A minibinder against a response regulatory domain

The target, from a response regulatory domain-containing protein: MQVLLVEDQPQLAQRMAQGLSEAGFTVEVAANGMAALRFVESTEYDLVILDVMLPGLNAWKLQQAIRQKGQTPLLFLTTPGGIEDRLRGLELHEDDYLLKPFEAKALVARVKKVLRRDRGR

The starting binder, 63 residues long: PPLPPMTEAEFERRSEALAEVWNNGGDDESIARVAADLGMSVADVRDAFIRFKEYMRRMMAAR

This is the structural model for those sequences.
């Protein structure tokens, strides 16, 4: 299972990637929206995890780019206060976002839940 | 019976604790832990969590 993690804070990205790798996922990290788009264009991922505080590209634009190419699920990371500014208009399932702060185990559990829902088609 | 809407001030005050419940899928264990931490009954935390989810849904809804 190949996961793209889009997160610009290096220490947070490291902890998240380590937790996912320990759970058996292959993780690539994109530190900005432009890198994320290049990775998505060159590789098919099973899941994209997006921190909505990502500079230079908003969650709407990235979701549209990914949906144009296929059905890869997205998991959004935000704060409770960031929902209105960053996620308004996306019509997300409640399983499609986590609220900071969260522990790596909660992230891993949510990733598994989202992938199980997508595959259970 | 309908629950009163969560206010912005209440959301700001409680969002960190209720985010823990959210991240754990609304399970009984996280609700009980938050109830103990806040000095609230389990029933009151369940009601607050329902109101929290509705508040977030409203914030996310398209115009």
């Amino acid at each position: 299972m190949q996961v793209l993690l889009v997160e610009d804070q290096p220490q947070l990205a490291q902890r998240m990637a380590q937790g996912l790798s320990e759970a058996g996922f292959t993780v690539e990290v994109a530190a900005n929206g432009m890198a994320a788009l290049r990775f998505v264009e060159s590789t098919e991922y099973d899941l994209v995890i997006l921190d909505v505080m990502l500079p230079g590209l908003n969650a709407w634009k990235l979701q549209q780019a990914i949906r144009q190419k296929g059905q890869t699920p997205l998991l959004f990371l935000t704060t409770p206060g960031g929902i209105e500014d960053r996620l308004r208009g996306l019509e997300l399932h409640e399983d499609d976002y986590l609220l900071k702060p969260f522990e790596a185990k909660a992230l891993v559990a949510r990733v598994k839940k989202v992938l199980r829902r997508d595959r259970g088609r | 019976p309908p629950l009163p809407p969560m206010t912005e001030a209440e959301f700001e005050r409680r969002s960190e604790a209720l985010a823990e419940v959210w991240n754990n899928g609304g399970d009984d264990e996280s609700i009980a832990r938050v109830a103990a931490d806040l000095g609230m009954s389990v029933a009151d935390v369940r009601d607050a969590f329902i109101r929290f989810k509705e508040y977030m849904r409203r914030m996310m809804a398209a115009r």

The site spans P80, I83, E84, L87, A106 and R110 in the target's helices, Y97, L98 and L99 in a strand, and R88, G89, L90, L92, E94, P101 and F102 in loops. Every structure and change in binding here comes from computation, with nothing measured.

The binder presents two helices. On helix 1, F11 and S15 rest against target P80, and A19 against target L99. Binder W22 lies against target E94, Y97 and L99, and hydrogen-bonds to the Y97 backbone, while its own backbone bonds to target R110. Binder N23 touches target L98 and hydrogen-bonds to the L99 backbone.

On helix 3, F52 meets target L99, M56 meets I83 and L99, and M59 meets I83 and E84. Binder M60 sits among target I83, L87, L92 and Y97, with a backbone-to-backbone hydrogen bond to G89. The binder's terminal R63 lies against the like-charged target R88.

Each mutant carries one replacement in the binder and is compared with the reference, the best design so far. We begin with the starting design in that role.

Mutant 1. F11L is predicted to be strongly deleterious. In the reference, the phenylalanine lies against target P80, and aromatic faces are good partners for proline rings. With leucine, the binder has no reliable placement on the target. Being hydrophobic is apparently not enough here.

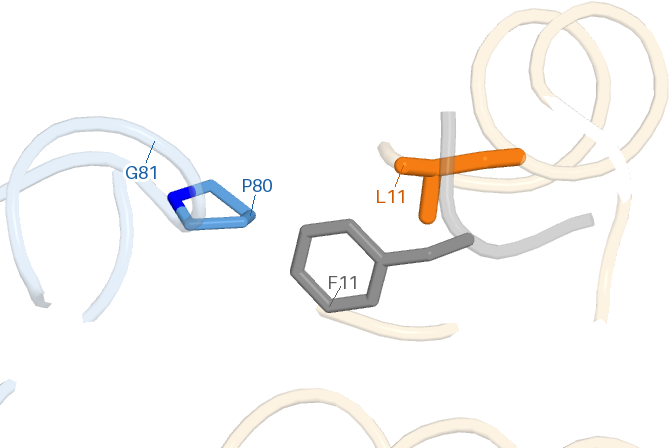
F11L near target P80 and G81, with the old side chain in gray, the new one in orange and target residues in blue. Each close-up shows one of several predicted models, with close polar atoms joined by dashes; some don't hold up in repeat predictions, and the text doesn't count them.

Mutant 2. At the same position, F11E is also predicted to be strongly deleterious. Glutamate offers a charge to the nonpolar ring of target P80, and again no dependable complex emerges. Two quite different side chains share this result, which suggests that what matters is the loss of the aromatic ring.

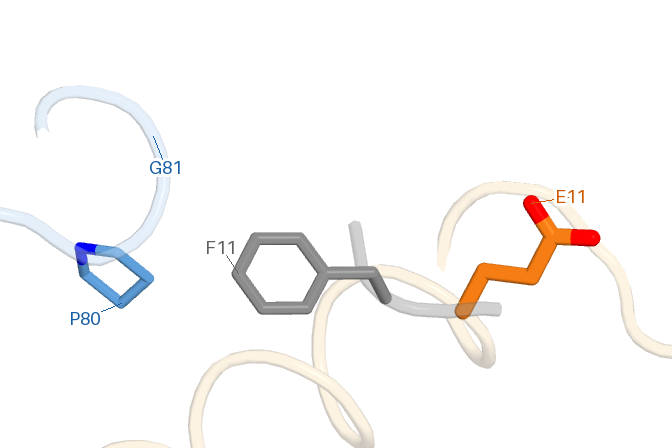
F11E, laid onto the earlier design's pose, beside target P80 and G81.

Mutant 3. M60I, on helix 3, is predicted to be beneficial. Isoleucine keeps the methionine's contacts with target I83, L87, L92 and Y97, and the backbone bond to G89. Nearby, binder M56 gains target Y97, while binder M59 loses I83. A branched, less flexible side chain may fill this hydrophobic pocket more snugly. This mutant becomes the reference.

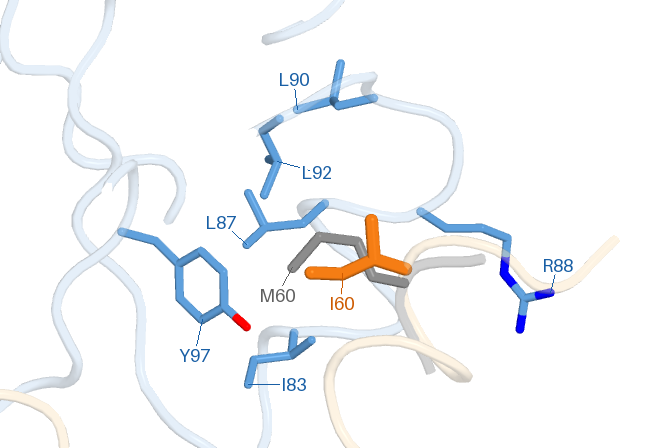
M60I among target I83, L87, L92 and Y97.

Mutant 4. For R57Q, the predicted effect is neutral. The arginine has no persistent partner on the target, and the glutamine only grazes target E94. The position seems peripheral, and the reference keeps R57.

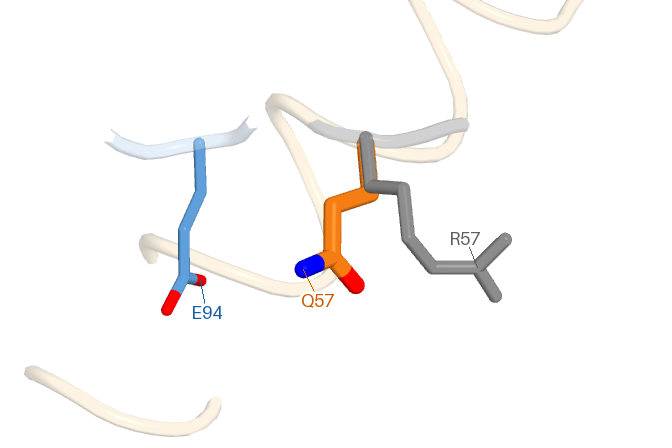
R57Q near target E94.

Mutant 5. W22V is predicted to be severely deleterious. The tryptophan covers target E94, Y97 and L99, and its ring NH can donate the hydrogen bond to the Y97 backbone. Valine is short and has no side-chain donor, and the mutant cannot be positioned with confidence. The loss could reflect the missing ring surface, the missing bond, or both.

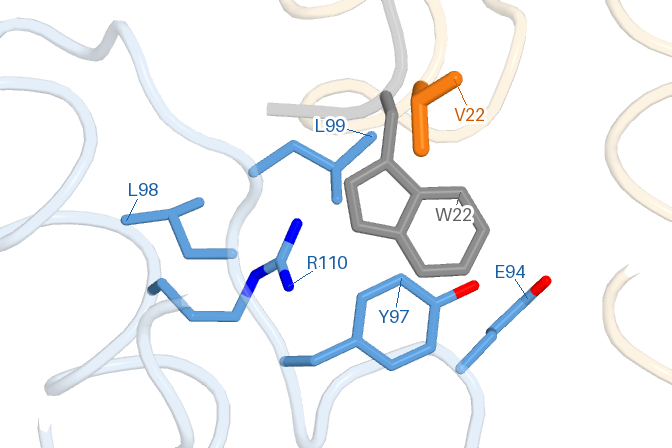
W22V beside target E94, Y97, L99 and R110.

Mutant 6. The prediction for A19Y is strongly deleterious. Alanine puts just a methyl group against target L99, and with tyrosine there is no trustworthy bound arrangement. A plausible reading is that helix 1 runs too close to the target here to admit a ring.

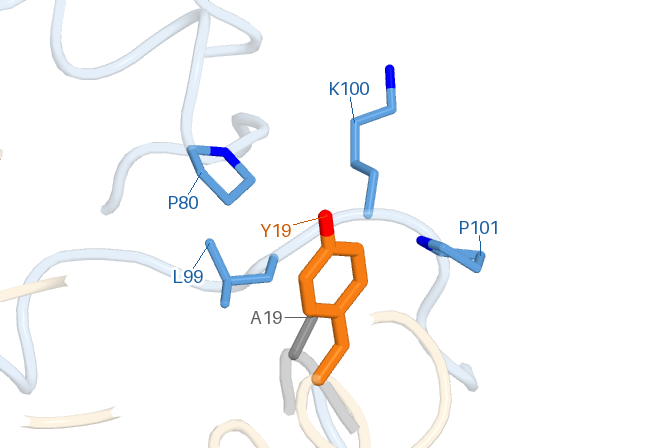
A19Y near target P80, L99 and P101.

Mutant 7. W22H is predicted to be beneficial. Histidine preserves the tryptophan's hydrogen bond to the target Y97 backbone, its contacts with Y97 and L99, and the bond from the binder's backbone to R110. It gives up target E94, which now forms a salt bridge with binder K53. The smaller ring seems to do the essential work that valine could not, while perhaps freeing E94 for the lysine. The reference now carries both M60I and W22H.

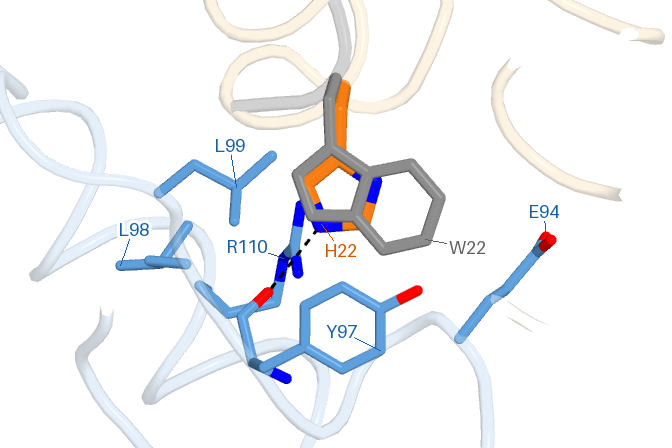
W22H beside target E94, Y97, L99 and R110.

Mutant 8. One residue along, N23H is predicted to be highly deleterious. The asparagine touches target L98 and hydrogen-bonds to the backbone of L99, and the histidine mutant finds no convincing position on the target. Histidine can form hydrogen bonds too, but this one may depend on the size and geometry of the amide.

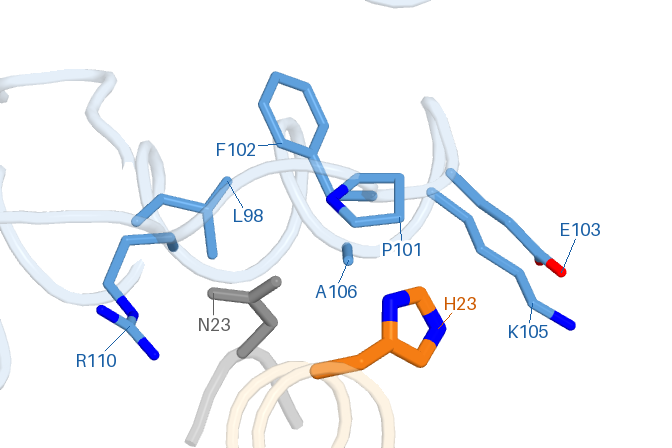
N23H near target L98, P101, F102 and A106.

Mutant 9. F52Y adds only a hydroxyl, and it is predicted to be deleterious. Both rings lie against target L99, so the contacts do not explain the difference. Possibly the hydroxyl lands in nonpolar surroundings with nothing to bond to.

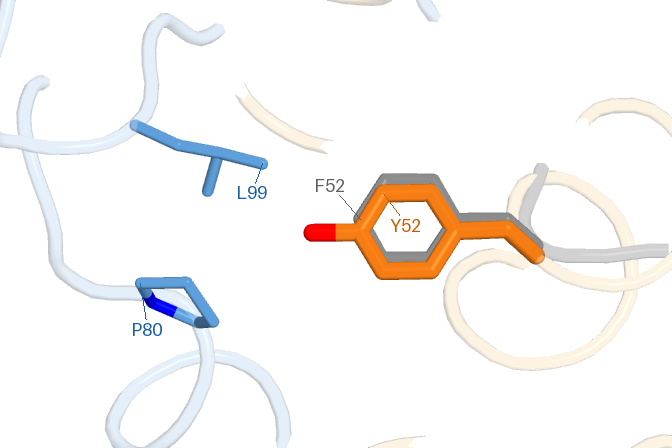
F52Y near target P80 and L99.

Mutant 10. A19I is predicted to be deleterious. Isoleucine keeps the alanine's contact with target L99 and reaches P80 as well. An added contact need not be a gain, and as with tyrosine, the extra bulk may interfere with the close approach of helix 1.

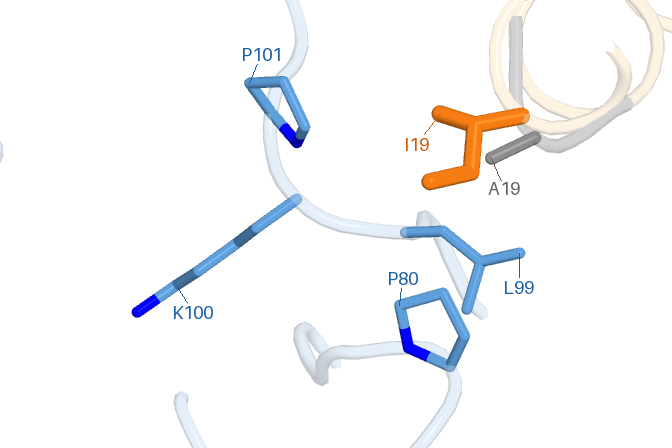
A19I near target P80, L99 and P101.

Mutant 11. In the loop after helix 1, G25N is predicted to be neutral. Glycine only brushes target R110, whereas asparagine hydrogen-bonds to it. A bond at the edge of an interface competes with water, which may be why it earns nothing. G25 stays.

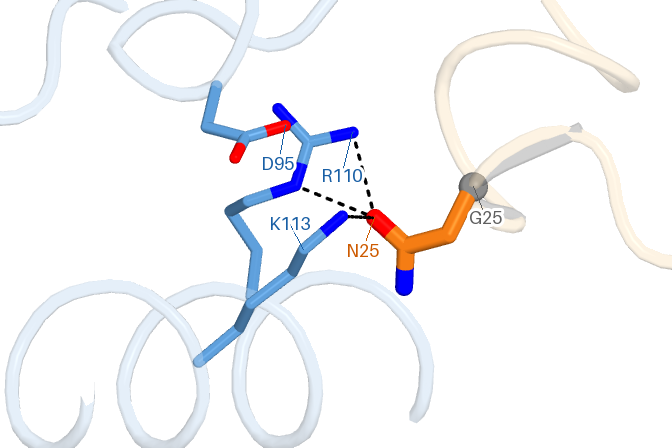
G25N near target D95, R110 and K113.

Mutant 12. Shortening the side chain with I60V is predicted to be deleterious. Valine retains target L87 and L92 and the backbone bond to G89, but no longer reaches I83 or Y97. It is branched like isoleucine, yet with one carbon fewer it probably leaves the pocket underfilled.

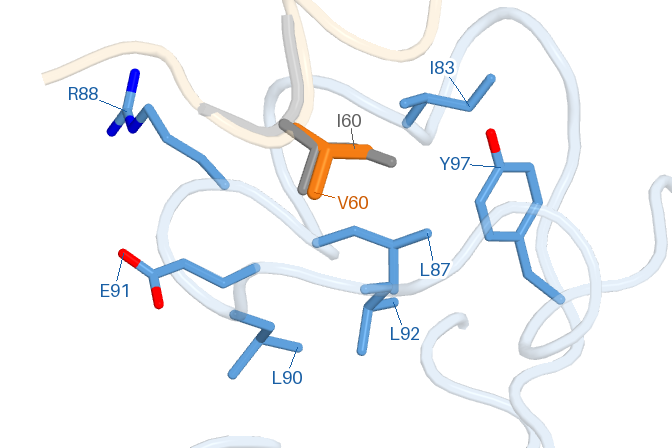
I60V among target I83, L87, L92 and Y97.

Mutant 13. I60R, too, is predicted to be deleterious. Arginine keeps all of the isoleucine's contacts and adds a hydrogen bond to target Y97. Its long aliphatic stem can stand in for a hydrophobic residue, but the new bond presumably does not repay the cost of confining a flexible, charged side chain here.

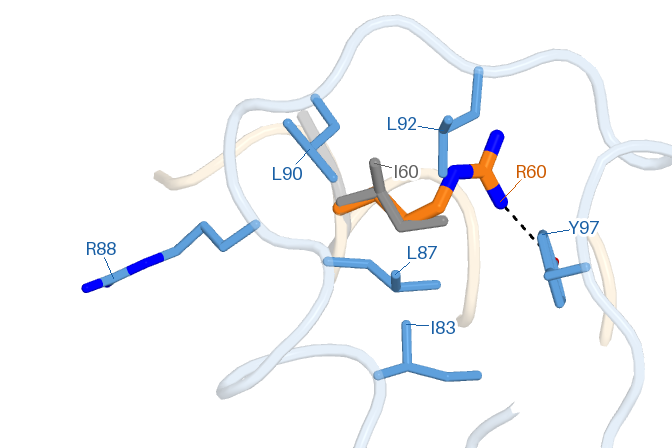
I60R with target I83, L87, L92 and Y97.

Mutant 14. With I60W, the predicted effect is strongly deleterious. Tryptophan touches target I83, L92 and Y97, but loses L87 and the backbone bond to G89. Meanwhile, binder H22 picks up contact with target E94 and a hydrogen bond to its backbone. These shifts suggest that the large ring displaces the end of helix 3 from the target loop.

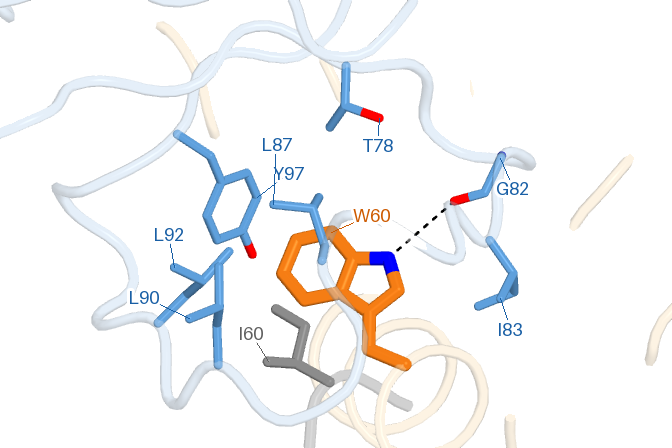
I60W near target I83, L87, L92 and Y97.

Mutant 15. I60E is predicted to be severely deleterious. The contacts with target I83, L87, L92 and Y97 all disappear, leaving this residue only its backbone bond to G89. Binder H22 gains contact with target E94, and the backbone of binder N23 bonds to target R110, but these do not compensate. A carboxylate is costly to strip of water and seems unable to use this pocket.

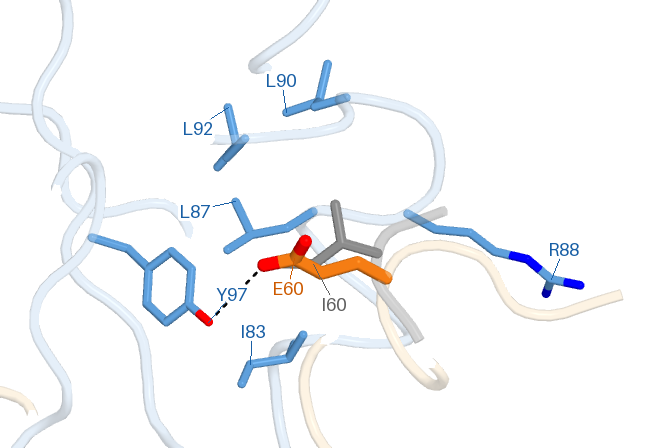
I60E beside target I83, L87, L92 and Y97.

Mutant 16. I60F is predicted to be strongly deleterious. Phenylalanine meets the same target residues as isoleucine and keeps the bond to G89, so the contacts alone give no explanation. Taken with tryptophan, it suggests that a broad, rigid ring is the wrong shape for the pocket.

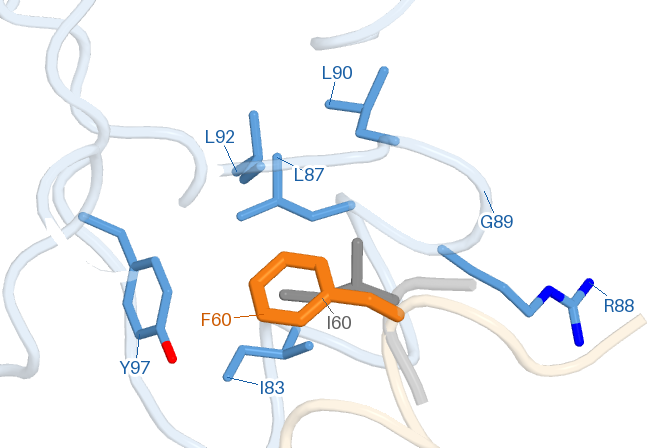
I60F among target I83, L87, G89, L92 and Y97.

Mutant 17. Removing the ring with F52A is predicted to be highly deleterious. Alanine loses target L99, and the effect spreads: binder M56 loses Y97 and L99, and binder F11 loses P80. Instead, binder E16 meets target P101, and binder L18 meets P80 and L99. F52 thus appears to support the arrangement of both helices on the target, beyond its own contact.

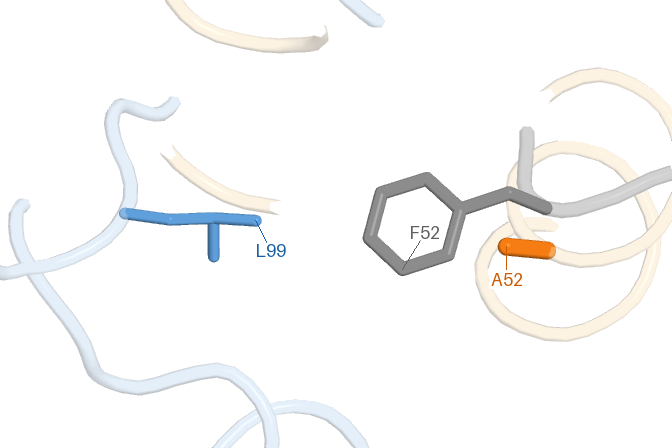
F52A near target L99.

Mutant 18. For A19M, the prediction is strongly deleterious. Methionine extends past target L99 to P80 and P101, but binder F11 and S15 lose P80, and binder M56 loses L99. The longer side chain seems to act as a wedge, consistent with the crowding inferred for tyrosine and isoleucine.

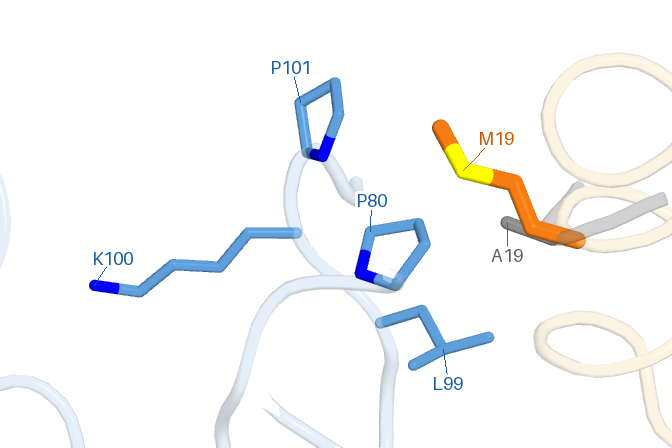
A19M near target P80, L99 and P101.

Mutant 19. I60M, which restores the original residue alongside H22, is predicted to be deleterious. Methionine keeps target L87, L92 and Y97 and the bond to G89, but loses I83, while binder H22 gains contact with target E94. Isoleucine is therefore favored over methionine with either tryptophan or histidine at position 22, and it stays.

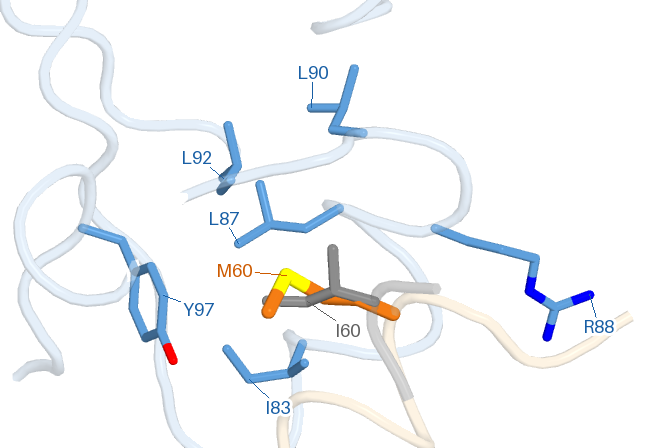
I60M among target I83, L87, L92 and Y97.

The best design overall is mutant 7, which combines M60I and W22H. Its modelled interface is confident, and it is predicted to bind much better than the starting design.

Its sequence is: PPLPPMTEAEFERRSEALAEVHNNGGDDESIARVAADLGMSVADVRDAFIRFKEYMRRMIAAR

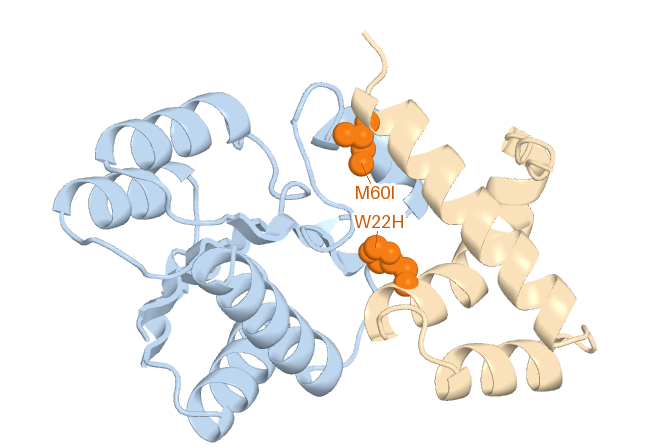
The whole final complex, with the target in pale blue, the binder in pale orange and the side chains that differ from the start as orange spheres.

So what does this target want from a binder? The predictions favor close, well-shaped hydrophobic packing, together with hydrogen bonds to the backbone of its strand. In the pocket formed by target I83, L87, L92 and Y97, they favor isoleucine at binder position 60, with the backbone bonded to target G89. Valine, methionine and arginine fare worse there, and aromatic rings or glutamate much worse.

Around target P80 and L99, the predictions favor phenylalanine at binder positions 11 and 52, and a small alanine at 19. Binder S15, M56 and M59 also line the interface, though their own roles are untested. Along the strand, the preferred residues are histidine at 22, a compact ring that bonds to the target Y97 backbone, and asparagine at 23, which bonds to that of L99. With histidine in place, binder K53 pairs with target E94.

The changes to avoid are added bulk at 19, loss of the ring at 11, 22 or 52, a hydroxyl on the ring at 52, and histidine at 23. The polar replacements tried at the edge, at 25 and 57, make little difference. Across these predictions, the fit of a side chain is a better guide than how many neighbors it touches.